# A minibinder against a Hint domain

The target is a Hedgehog/Intein (Hint) domain-containing protein from Rhodobacterales.

Target sequence: MKDRAMTPQTTTQSDIPGALRPAGITVGTPVLTLDGELPVQFLALGDRVITRNGARVLKAISVQVLRDAAMIRVSASALGHDRPESDVFLAPSQKVLLRDWRAKALYGSETALVEAARLADGEYIRQETVAELRLFTLHFGRDEVIYAGGLELACESATVPA

Starting binder: PPIEIKIDKDLTPDELLDVVKKALEAEAEYLAAELDEDGSLPIEFTVNGETYSGQVTFVPEDDRGRRLAVTGLLLYRRR

Co-folded model of the target and the binder:
């Protein structure tokens, strides 16, 4: 009976607008391009990134600064041999293409695109709060899967303002 | 109308975010009425004579939202 009545409260801290949702790849993550592997922060519009559908022109990049961010740390080889090649941080909403035992056991398929947060096991793939970091999201005008850090990561098409 | 920012040297999108933070955070209170519902503001960048379109996103800082901070930059090329 002493349940407190909800006081109306405006908050935007946990919800980021759609075009800049916290999905993405952290600074320093190498991305496979036609010019070799480049850290994501060095990519520019027009670069040709290697995707599962061939080389695609990078049409948009978003970069976000997050503070006290809950990230998913994926230990080296946690998702298969050299997947990733070394520890990487992923945004919780970043979808990863699974090719290991998890795809069949948990999702009933040979491969599955699954958000990093759903892969957390508390040991090899775990949430970690990071004081400040930058996330990069890459857009190609259509959904693509890129190769970054030894993982296959989804890059969803963006809504680009007219 | 998009806000224009002119830059005399090649910058990555990551570096452009830093320039945008410096240029726009001091003006954020005057820009609040111009923000879209998601906190974004259209801008144009001219970098070494090439023009890019973008959006800058603002969020409230930790206090009661009186101050806005730049939290993101979306950069794309308009044809």
């Amino acid at each position: 009976m002493k349940d407190r009545a909800m006081t109306p409260q405006t908050t935007t801290q946990s919800d980021i607008p759609g075009a800049l949702r916290p999905a993405g790849i952290t600074v320093g993550t190498p991305v496979l391009t036609l010019d070799g592997e480049l850290p994501v922060q060095f990519l520019a519009l027009g670069d040709r990134v290697i995707t599962r559908n061939g080389a695609r022109v990078l049409k948009a990049i978003s970069v976000q600064v997050l503070r006290d961010a809950a990230m998913i740390r994926v230990s080296a080889s946690a998702l298969g041999h050299d997947r990733p090649e070394s520890d990487v941080f992923l945004a919780p909403s970043q979808k990863v293409l699974l090719r290991d035992w998890r795809a069949k056991a948990l999702y009933g398929s040979e491969t599955a695109l699954v958000e990093a947060a759903r892969l957390a096991d508390g040991e090899y793939i775990r949430q970690e709060t990071v004081a400040e970091l930058r996330l990069f999201t890459l857009h190609f005008g259509r959904d693509e899967v890129i190769y970054a850090g030894g993982l296959e990561l989804a890059c969803e098409s963006a809504t680009v303002p007219a | 109308p998009p806000i224009e920012i002119k830059i005399d040297k090649d910058l990555t999108p990551d570096e452009l975010l830093d320039v945008v933070k410096k240029a726009l955070e001091a003006e954020a209170e005057y820009l609040a009425a111009e923000l879209d519902e998601d906190g974004s503001l259209p801008i144009e960048f001219t970098v070494n004579g090439e023009t890019y379109s973008g959006q800058v996103t603002f969020v409230p800082e930790d206090d009661r939202g009186r101050r806005l901070a730049v939290t993101g930059l979306l950069l794309y090329r308009r044809r």

All structures and binding effects here are model predictions, and none is an experimental finding.

## The binder's sheet and first helix

Step 1 is Q55V/T57I, on the binder's third strand, where Gln55 rests against target Pro161 and Thr57 against target Pro17. The pair is expected to leave binding about as it is, so the starting design remains the incumbent. In a shifted pose, Val55 only grazes Pro161, Ile57 finds target Leu20, and binder Leu75 loses target Leu45. The hydrophobic gains and losses may simply cancel.

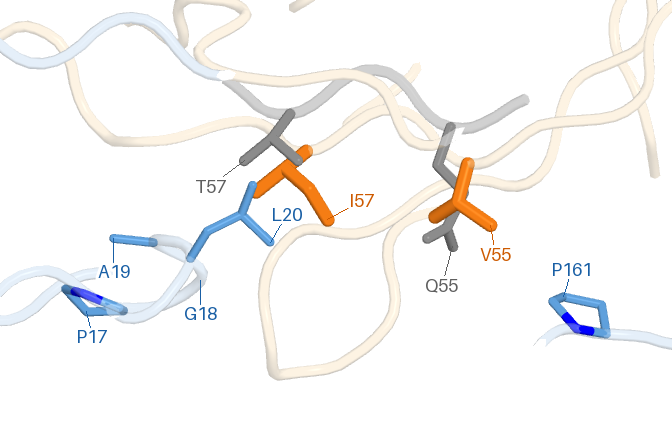
Q55V/T57I near target Pro17, Leu20 and Pro161, with old side chains gray, new ones orange and target residues blue. In every panel, a dashed line is a polar contact in that particular model; the discussion ignores those that don't recur across predictions.

Step 2 is L17K/D38W/L73Y/L74V. Binder Leu17, Asp38 and Leu74 touch target Val63, Pro17 and Ser62 respectively, while Leu73 pairs its backbone with Val63. The model says the combination greatly weakens the interface. No reliable pose emerges. A charge against Val63 is a plausible culprit, but the mutations cannot be separated.

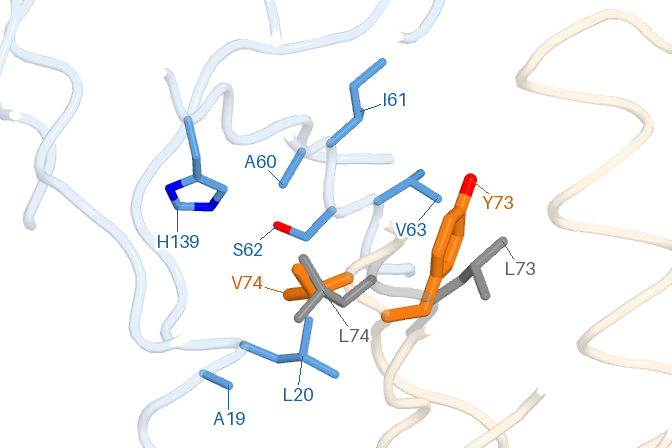
L73Y/L74V laid onto the earlier pose, near target Ile61, Ser62 and Val63.

Step 3, P13A/L74V, shortens the side chains lying on target Ile61 and Ser62. Predicted affinity is compromised. Both contacts survive, but the binder moves: its Thr12 gains a hydrogen bond to target Gln41, its Leu17 reaches target Arg134, and its Asp14 loses a backbone hydrogen bond to that arginine. Smaller residues may seat the binder less well.

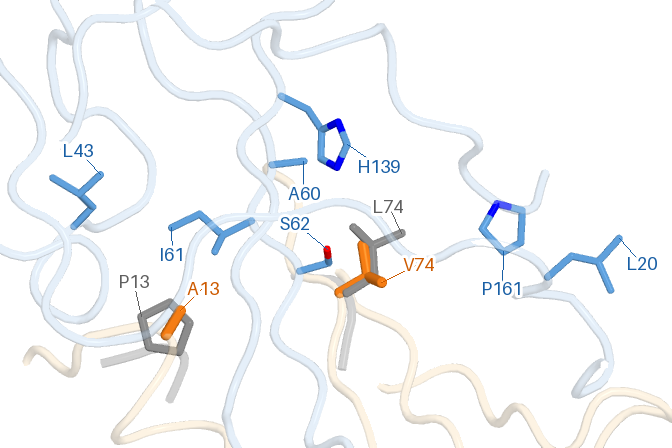
P13A/L74V near target Leu43, Ile61 and Ser62.

Step 4 is L17D alone, replacing the helix leucine that covers target Val63. Predicted binding falls sharply. The model cannot place the binder with confidence, probably because a carboxylate sheds water at great cost and gets nothing back from valine.

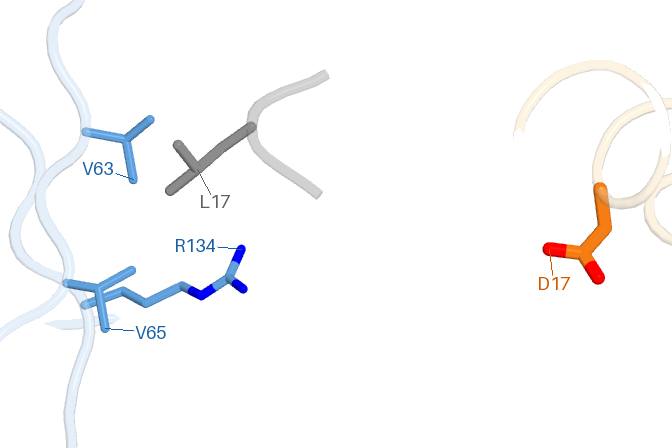
L17D laid onto the earlier pose, near target Val63, Val65 and Arg134.

Step 5, T71Y/Y76L, alters both ends of the binder's fourth strand. Thr71 hydrogen-bonds to the backbone of target Val65, and Tyr76 lies on target Ala60, Val160 and Pro161. The variant is predicted to underperform the incumbent badly. With no dependable pose, crowding at 71 and loss of the ring at 76 both remain possible causes.

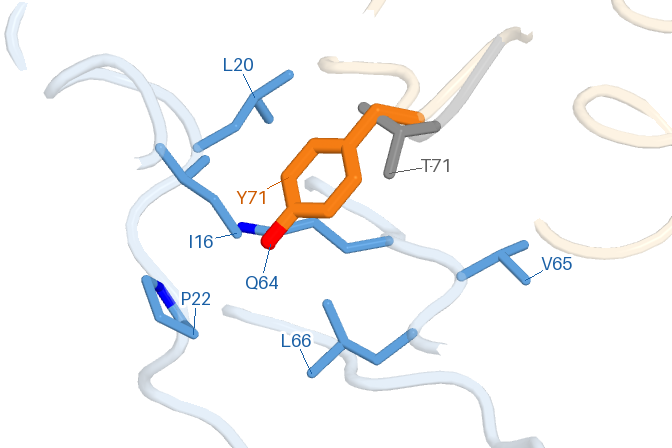
T71Y laid onto the earlier pose, near target Gln64, Val65 and Leu66.

In step 6, L17N/G39E, the binder gives up the leucine on target Val63 and a glycine that skims target Pro17. This is expected to weaken binding severely. Again no pose is trustworthy. Glu39 may contribute, but lysine, aspartate and neutral asparagine at 17 all accompany a collapse, suggesting that the site needs a hydrophobic side chain.

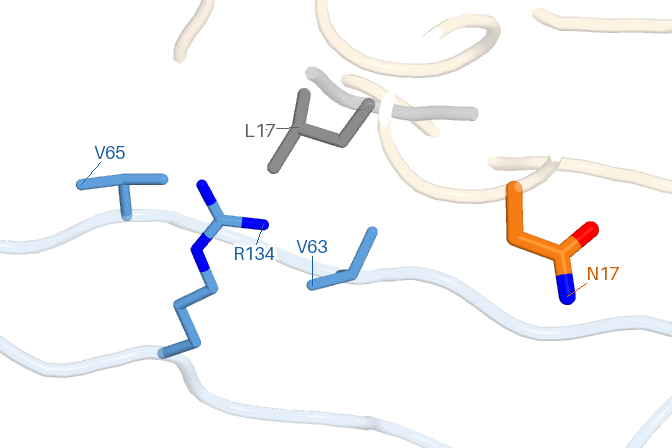
L17N laid onto the earlier pose, near target Val63, Val65 and Arg134.

Step 7, P13G/Y76V, removes the proline on target Ile61 and the ring on target Ala60, Val160 and Pro161. The model says the interface is much weaker. It offers no convincing pose. Glycine may loosen the start of the helix, and valine covers far less surface than tyrosine; either could be responsible.

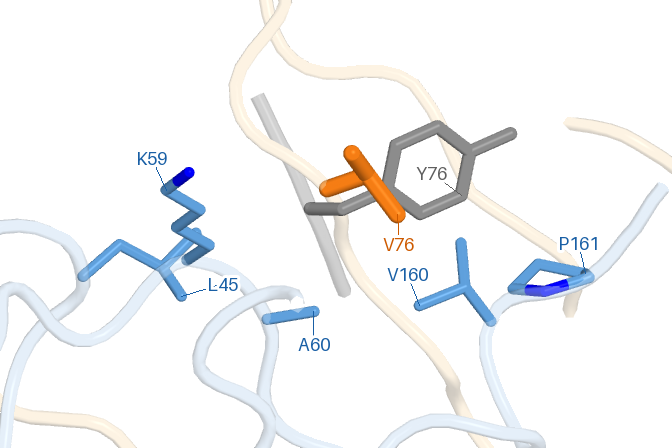
Y76V near target Ala60, Val160 and Pro161.

## Around target Arg134 and the paired strands

Step 8 is D14N. Binder Asp14 sits against target Gln41, Arg134 and Phe136, making both a salt bridge and a backbone hydrogen bond with the arginine. Predicted affinity improves, and this becomes the incumbent. Asn14 keeps the backbone bond and the packing on Gln41 and Phe136, and trades the salt bridge for a hydrogen bond. A neutral amide is probably cheaper to bury beside phenylalanine, especially with binder Asp18 available to balance the arginine's charge.

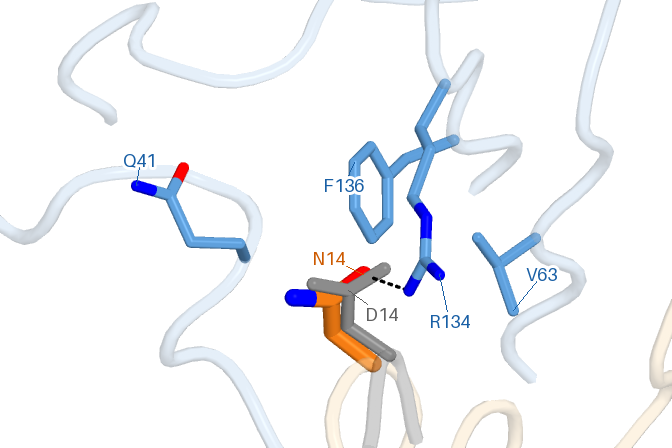
D14N among target Gln41, Arg134 and Phe136.

Step 9 is T71I/R79M. Binder Thr71 bonds to target Val65 through both backbone and side chain, while the terminal Arg79 has no lasting contact. Binding is tentatively predicted to be unchanged, and the incumbent stays. The pose shifts, Ile71 keeps the backbone pairing, and Met79 remains free. The threonine hydroxyl appears dispensable.

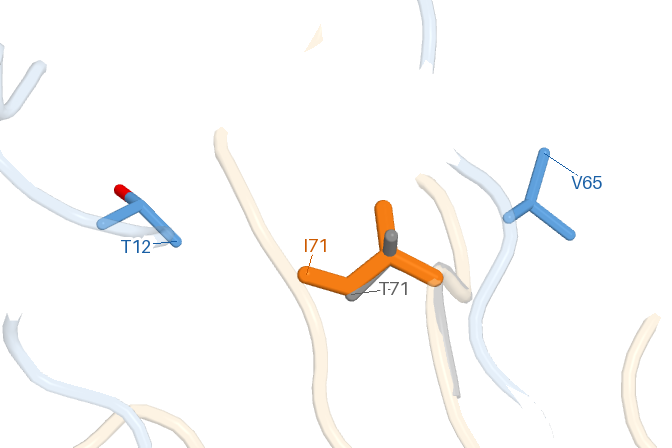
T71I near target Thr12 and Val65, with the old binder laid onto the new pose.

Step 10, L75Y, enlarges a binder residue that touches target Leu45 and pairs its backbone with target Ile61. The variant is predicted to underperform the incumbent. Tyr75 keeps both interactions and adds packing on Ile61, and binder Arg77 gains a hydrogen bond to Leu45. However, the helix moves: Pro13 leaves target Ala44 for Gln41, and Asn14 leaves Gln41 to lean on Arg134. The ring may be too bulky to fit without displacing the helix.

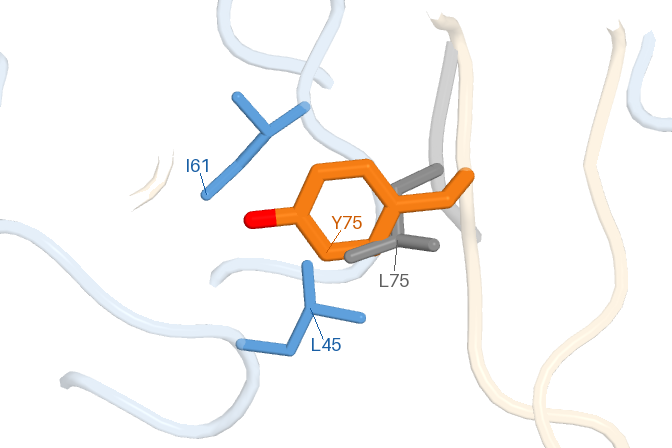
L75Y near target Leu45 and Ile61, with the old binder laid onto the new pose.

Step 11 is N14S/T71Q/L75M/R77M. Binder Asn14 engages target Gln41, Arg134 and Phe136; Thr71 pairs with Val65; Leu75 meets Leu45 and Ile61; and Arg77 brushes Leu45 and Lys59. The set is expected to weaken binding drastically. No credible pose remains to apportion blame, though serine may be too short to do the asparagine's job.

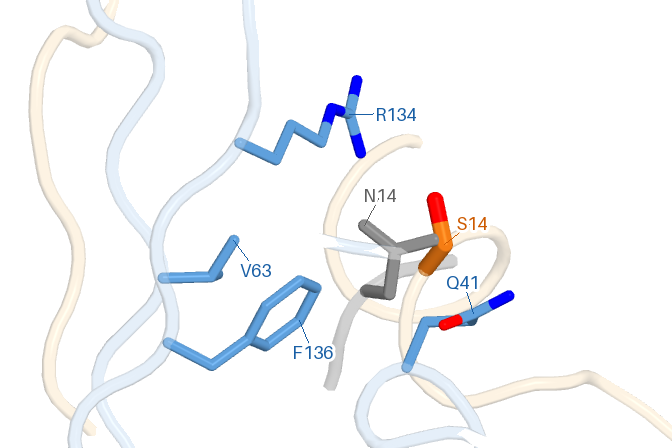
N14S laid onto the earlier pose, near target Gln41, Arg134 and Phe136.

## The fourth strand and the target's tail

Step 12, Y76F, takes the hydroxyl off the binder ring, which in the incumbent lies on target Ala60 and Pro161. The model says the interface is about as strong as before, so tyrosine stays. Phe76 holds both contacts and, in a shifted pose, also touches Val160. The ring seems to matter more than its hydroxyl.

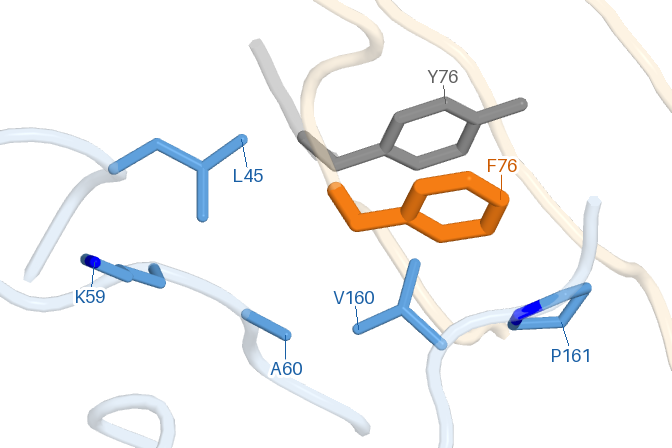
Y76F near target Ala60, Val160 and Pro161.

Step 13, T71V/Y76W, revisits the threonine paired with target Val65 and the tyrosine on target Ala60 and Pro161. Predicted affinity is improved, and both mutations are carried forward. Val71 preserves the backbone pairing, while Trp76 covers Ala60, Val160 and Pro161 and hydrogen-bonds to the Pro161 backbone. The broader ring is an attractive explanation, but valine also favors strands, and neither mutation is tested alone.

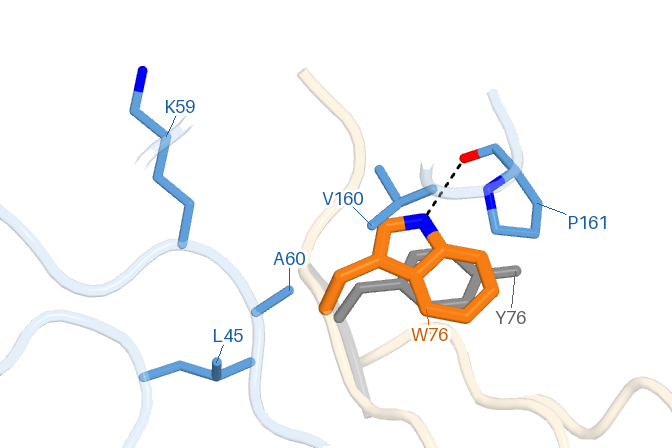
Y76W near target Ala60, Val160 and Pro161.

Step 14 is I7V/D38N/G72K/L75V. Binder Ile7 lies outside the interface, Asp38 now touches target Gly18, Gly72 grazes target Val63 and Gln64, and Leu75 meets target Leu45 and Ile61. Predicted binding is tentatively improved, making this the incumbent. The pose shifts, and neither Val7 nor Asn38 holds a steady contact. Lys72 lies along Gln64, and Val75 packs on both Leu45 and Ile61 while keeping its backbone bond. Replacing glycine and adding a beta-branched residue could both firm up the strand, though the credit cannot be divided.

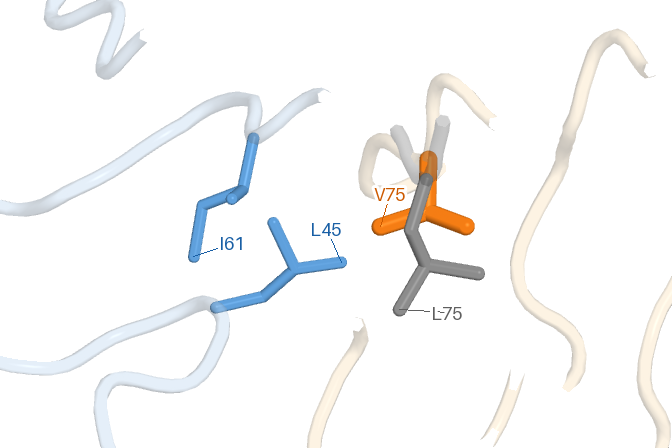
L75V near target Leu45 and Ile61.

## The binder's loops and strand edges

Step 15 is E61S/D62R/V70L/L74M. Binder Glu61 skims target Met6, Asp62 and Val70 have no steady partners, and Leu74 rests on target Ser62. The variant is predicted to perform like the incumbent and is not kept. Ser61 and Leu70 make no lasting contact. Arg62 forms a salt bridge with target Asp68 but presses against the like-charged target Arg67. Met74 adds target Val160, while binder Val75 loses its packing on Ile61 as the pose moves. These exchanges may offset one another.

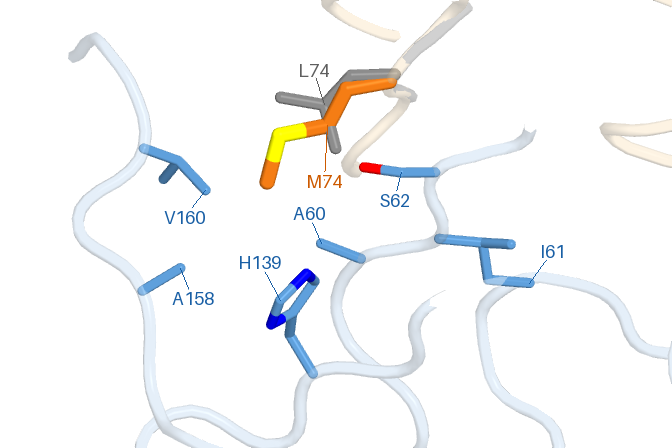
L74M near target Ser62, His139 and Val160.

Step 16, E61T/V71R, changes the loop glutamate near target Met6 and the valine paired with target Val65. It is expected to weaken binding greatly. The pose shifts, with Thr61 free of the target and Arg71 still paired through its backbone, so the contacts do not explain the loss. Suspicion falls on the arginine, since serine at 61 is tolerated in the previous step and tyrosine and glutamine at 71 also appear only in much poorer variants.

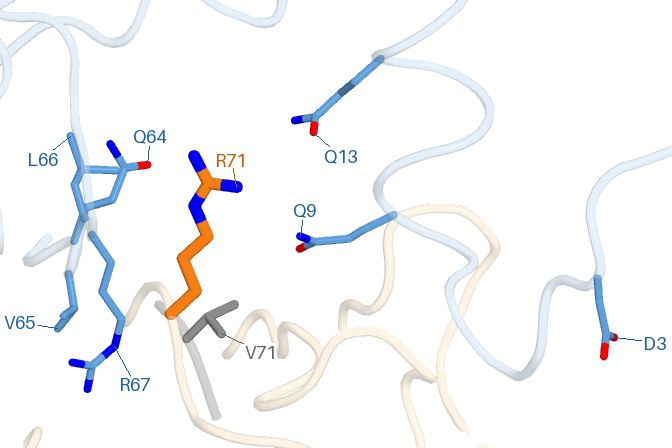
V71R near target Gln64, Val65 and Arg67.

Step 17 is V59Y/D62L, at binder positions with no steady hold on the target. The model says the interface is far weaker. Tyr59 finds no partner and Leu62 only grazes target Leu20, yet the binder moves. Its Val70 now pairs with target Val65 and touches Arg67, and its Lys21 approaches target Arg134. A slipped strand pairing and repulsion between those last two positive charges could account for the drop.

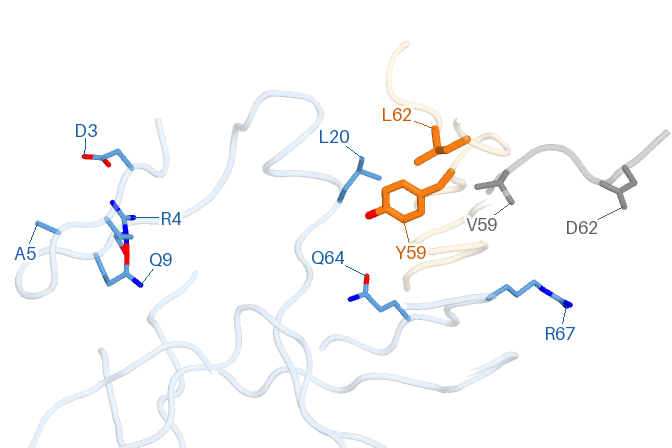
V59Y/D62L near target Leu20, Gln64 and Arg67.

Step 18, R79Q, replaces the binder's terminal arginine, which just brushes target Ala162. Predicted affinity is essentially unaltered, and the incumbent stands. Gln79 makes no persistent contact, as might be expected of a loose chain end.

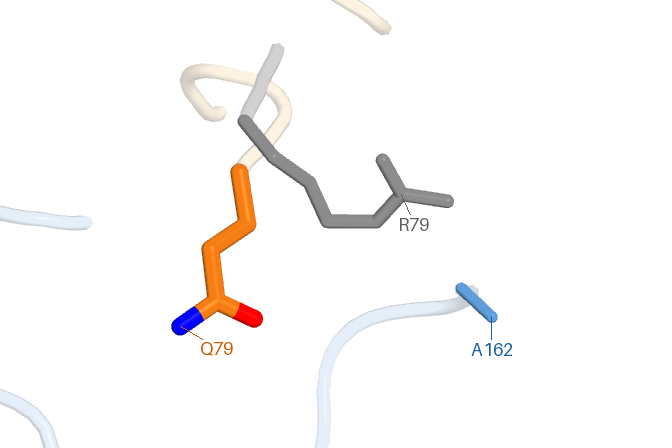
R79Q beside target Ala162.

## What the target wants

The best design is that of step 14, carrying I7V/D14N/D38N/T71V/G72K/L75V/Y76W. It has a confidently modelled interface and is predicted to bind far better than the starting design.

Final binder: PPIEIKVDKDLTPNELLDVVKKALEAEAEYLAAELDENGSLPIEFTVNGETYSGQVTFVPEDDRGRRLAVVKLLVWRRR

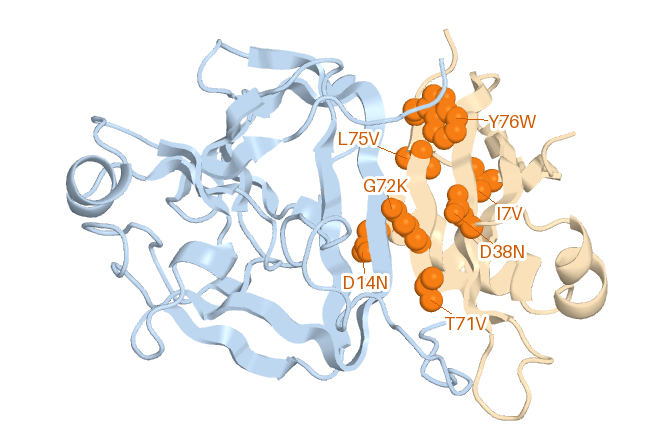
The whole final complex, with the target pale blue, the binder pale orange and side chains that differ from the start as orange spheres.

The predictions favor a binder strand that pairs through positions 71, 73 and 75 with target Val65, Val63 and Ile61. It does best with a compact, beta-branched residue at 71, leucine or perhaps methionine at 74 over target Ser62, and an aliphatic residue at 75 against target Leu45. Lysine at 72 fits along target Gln64. Position 76 prefers an aromatic ring on target Ala60 and Pro161, although the tryptophan's hydrogen bond does not persist in the final model.

On the binder's helix, the predictions favor proline at 13 against target Ile61, neutral asparagine at 14 beside target Phe136 and Arg134, and leucine at 17 on target Val63. Binder Asp18, never varied, supplies the salt bridge to Arg134.

They argue against polar or charged residues at 17 and tyrosine at 75. Less certainly, because these changes come with other mutations, they disfavor shrinking 13, placing long or bulky side chains at 71, and losing the ring at 76. The binder's terminus seems tolerant, but changes at other positions without target contacts can still unseat the pose.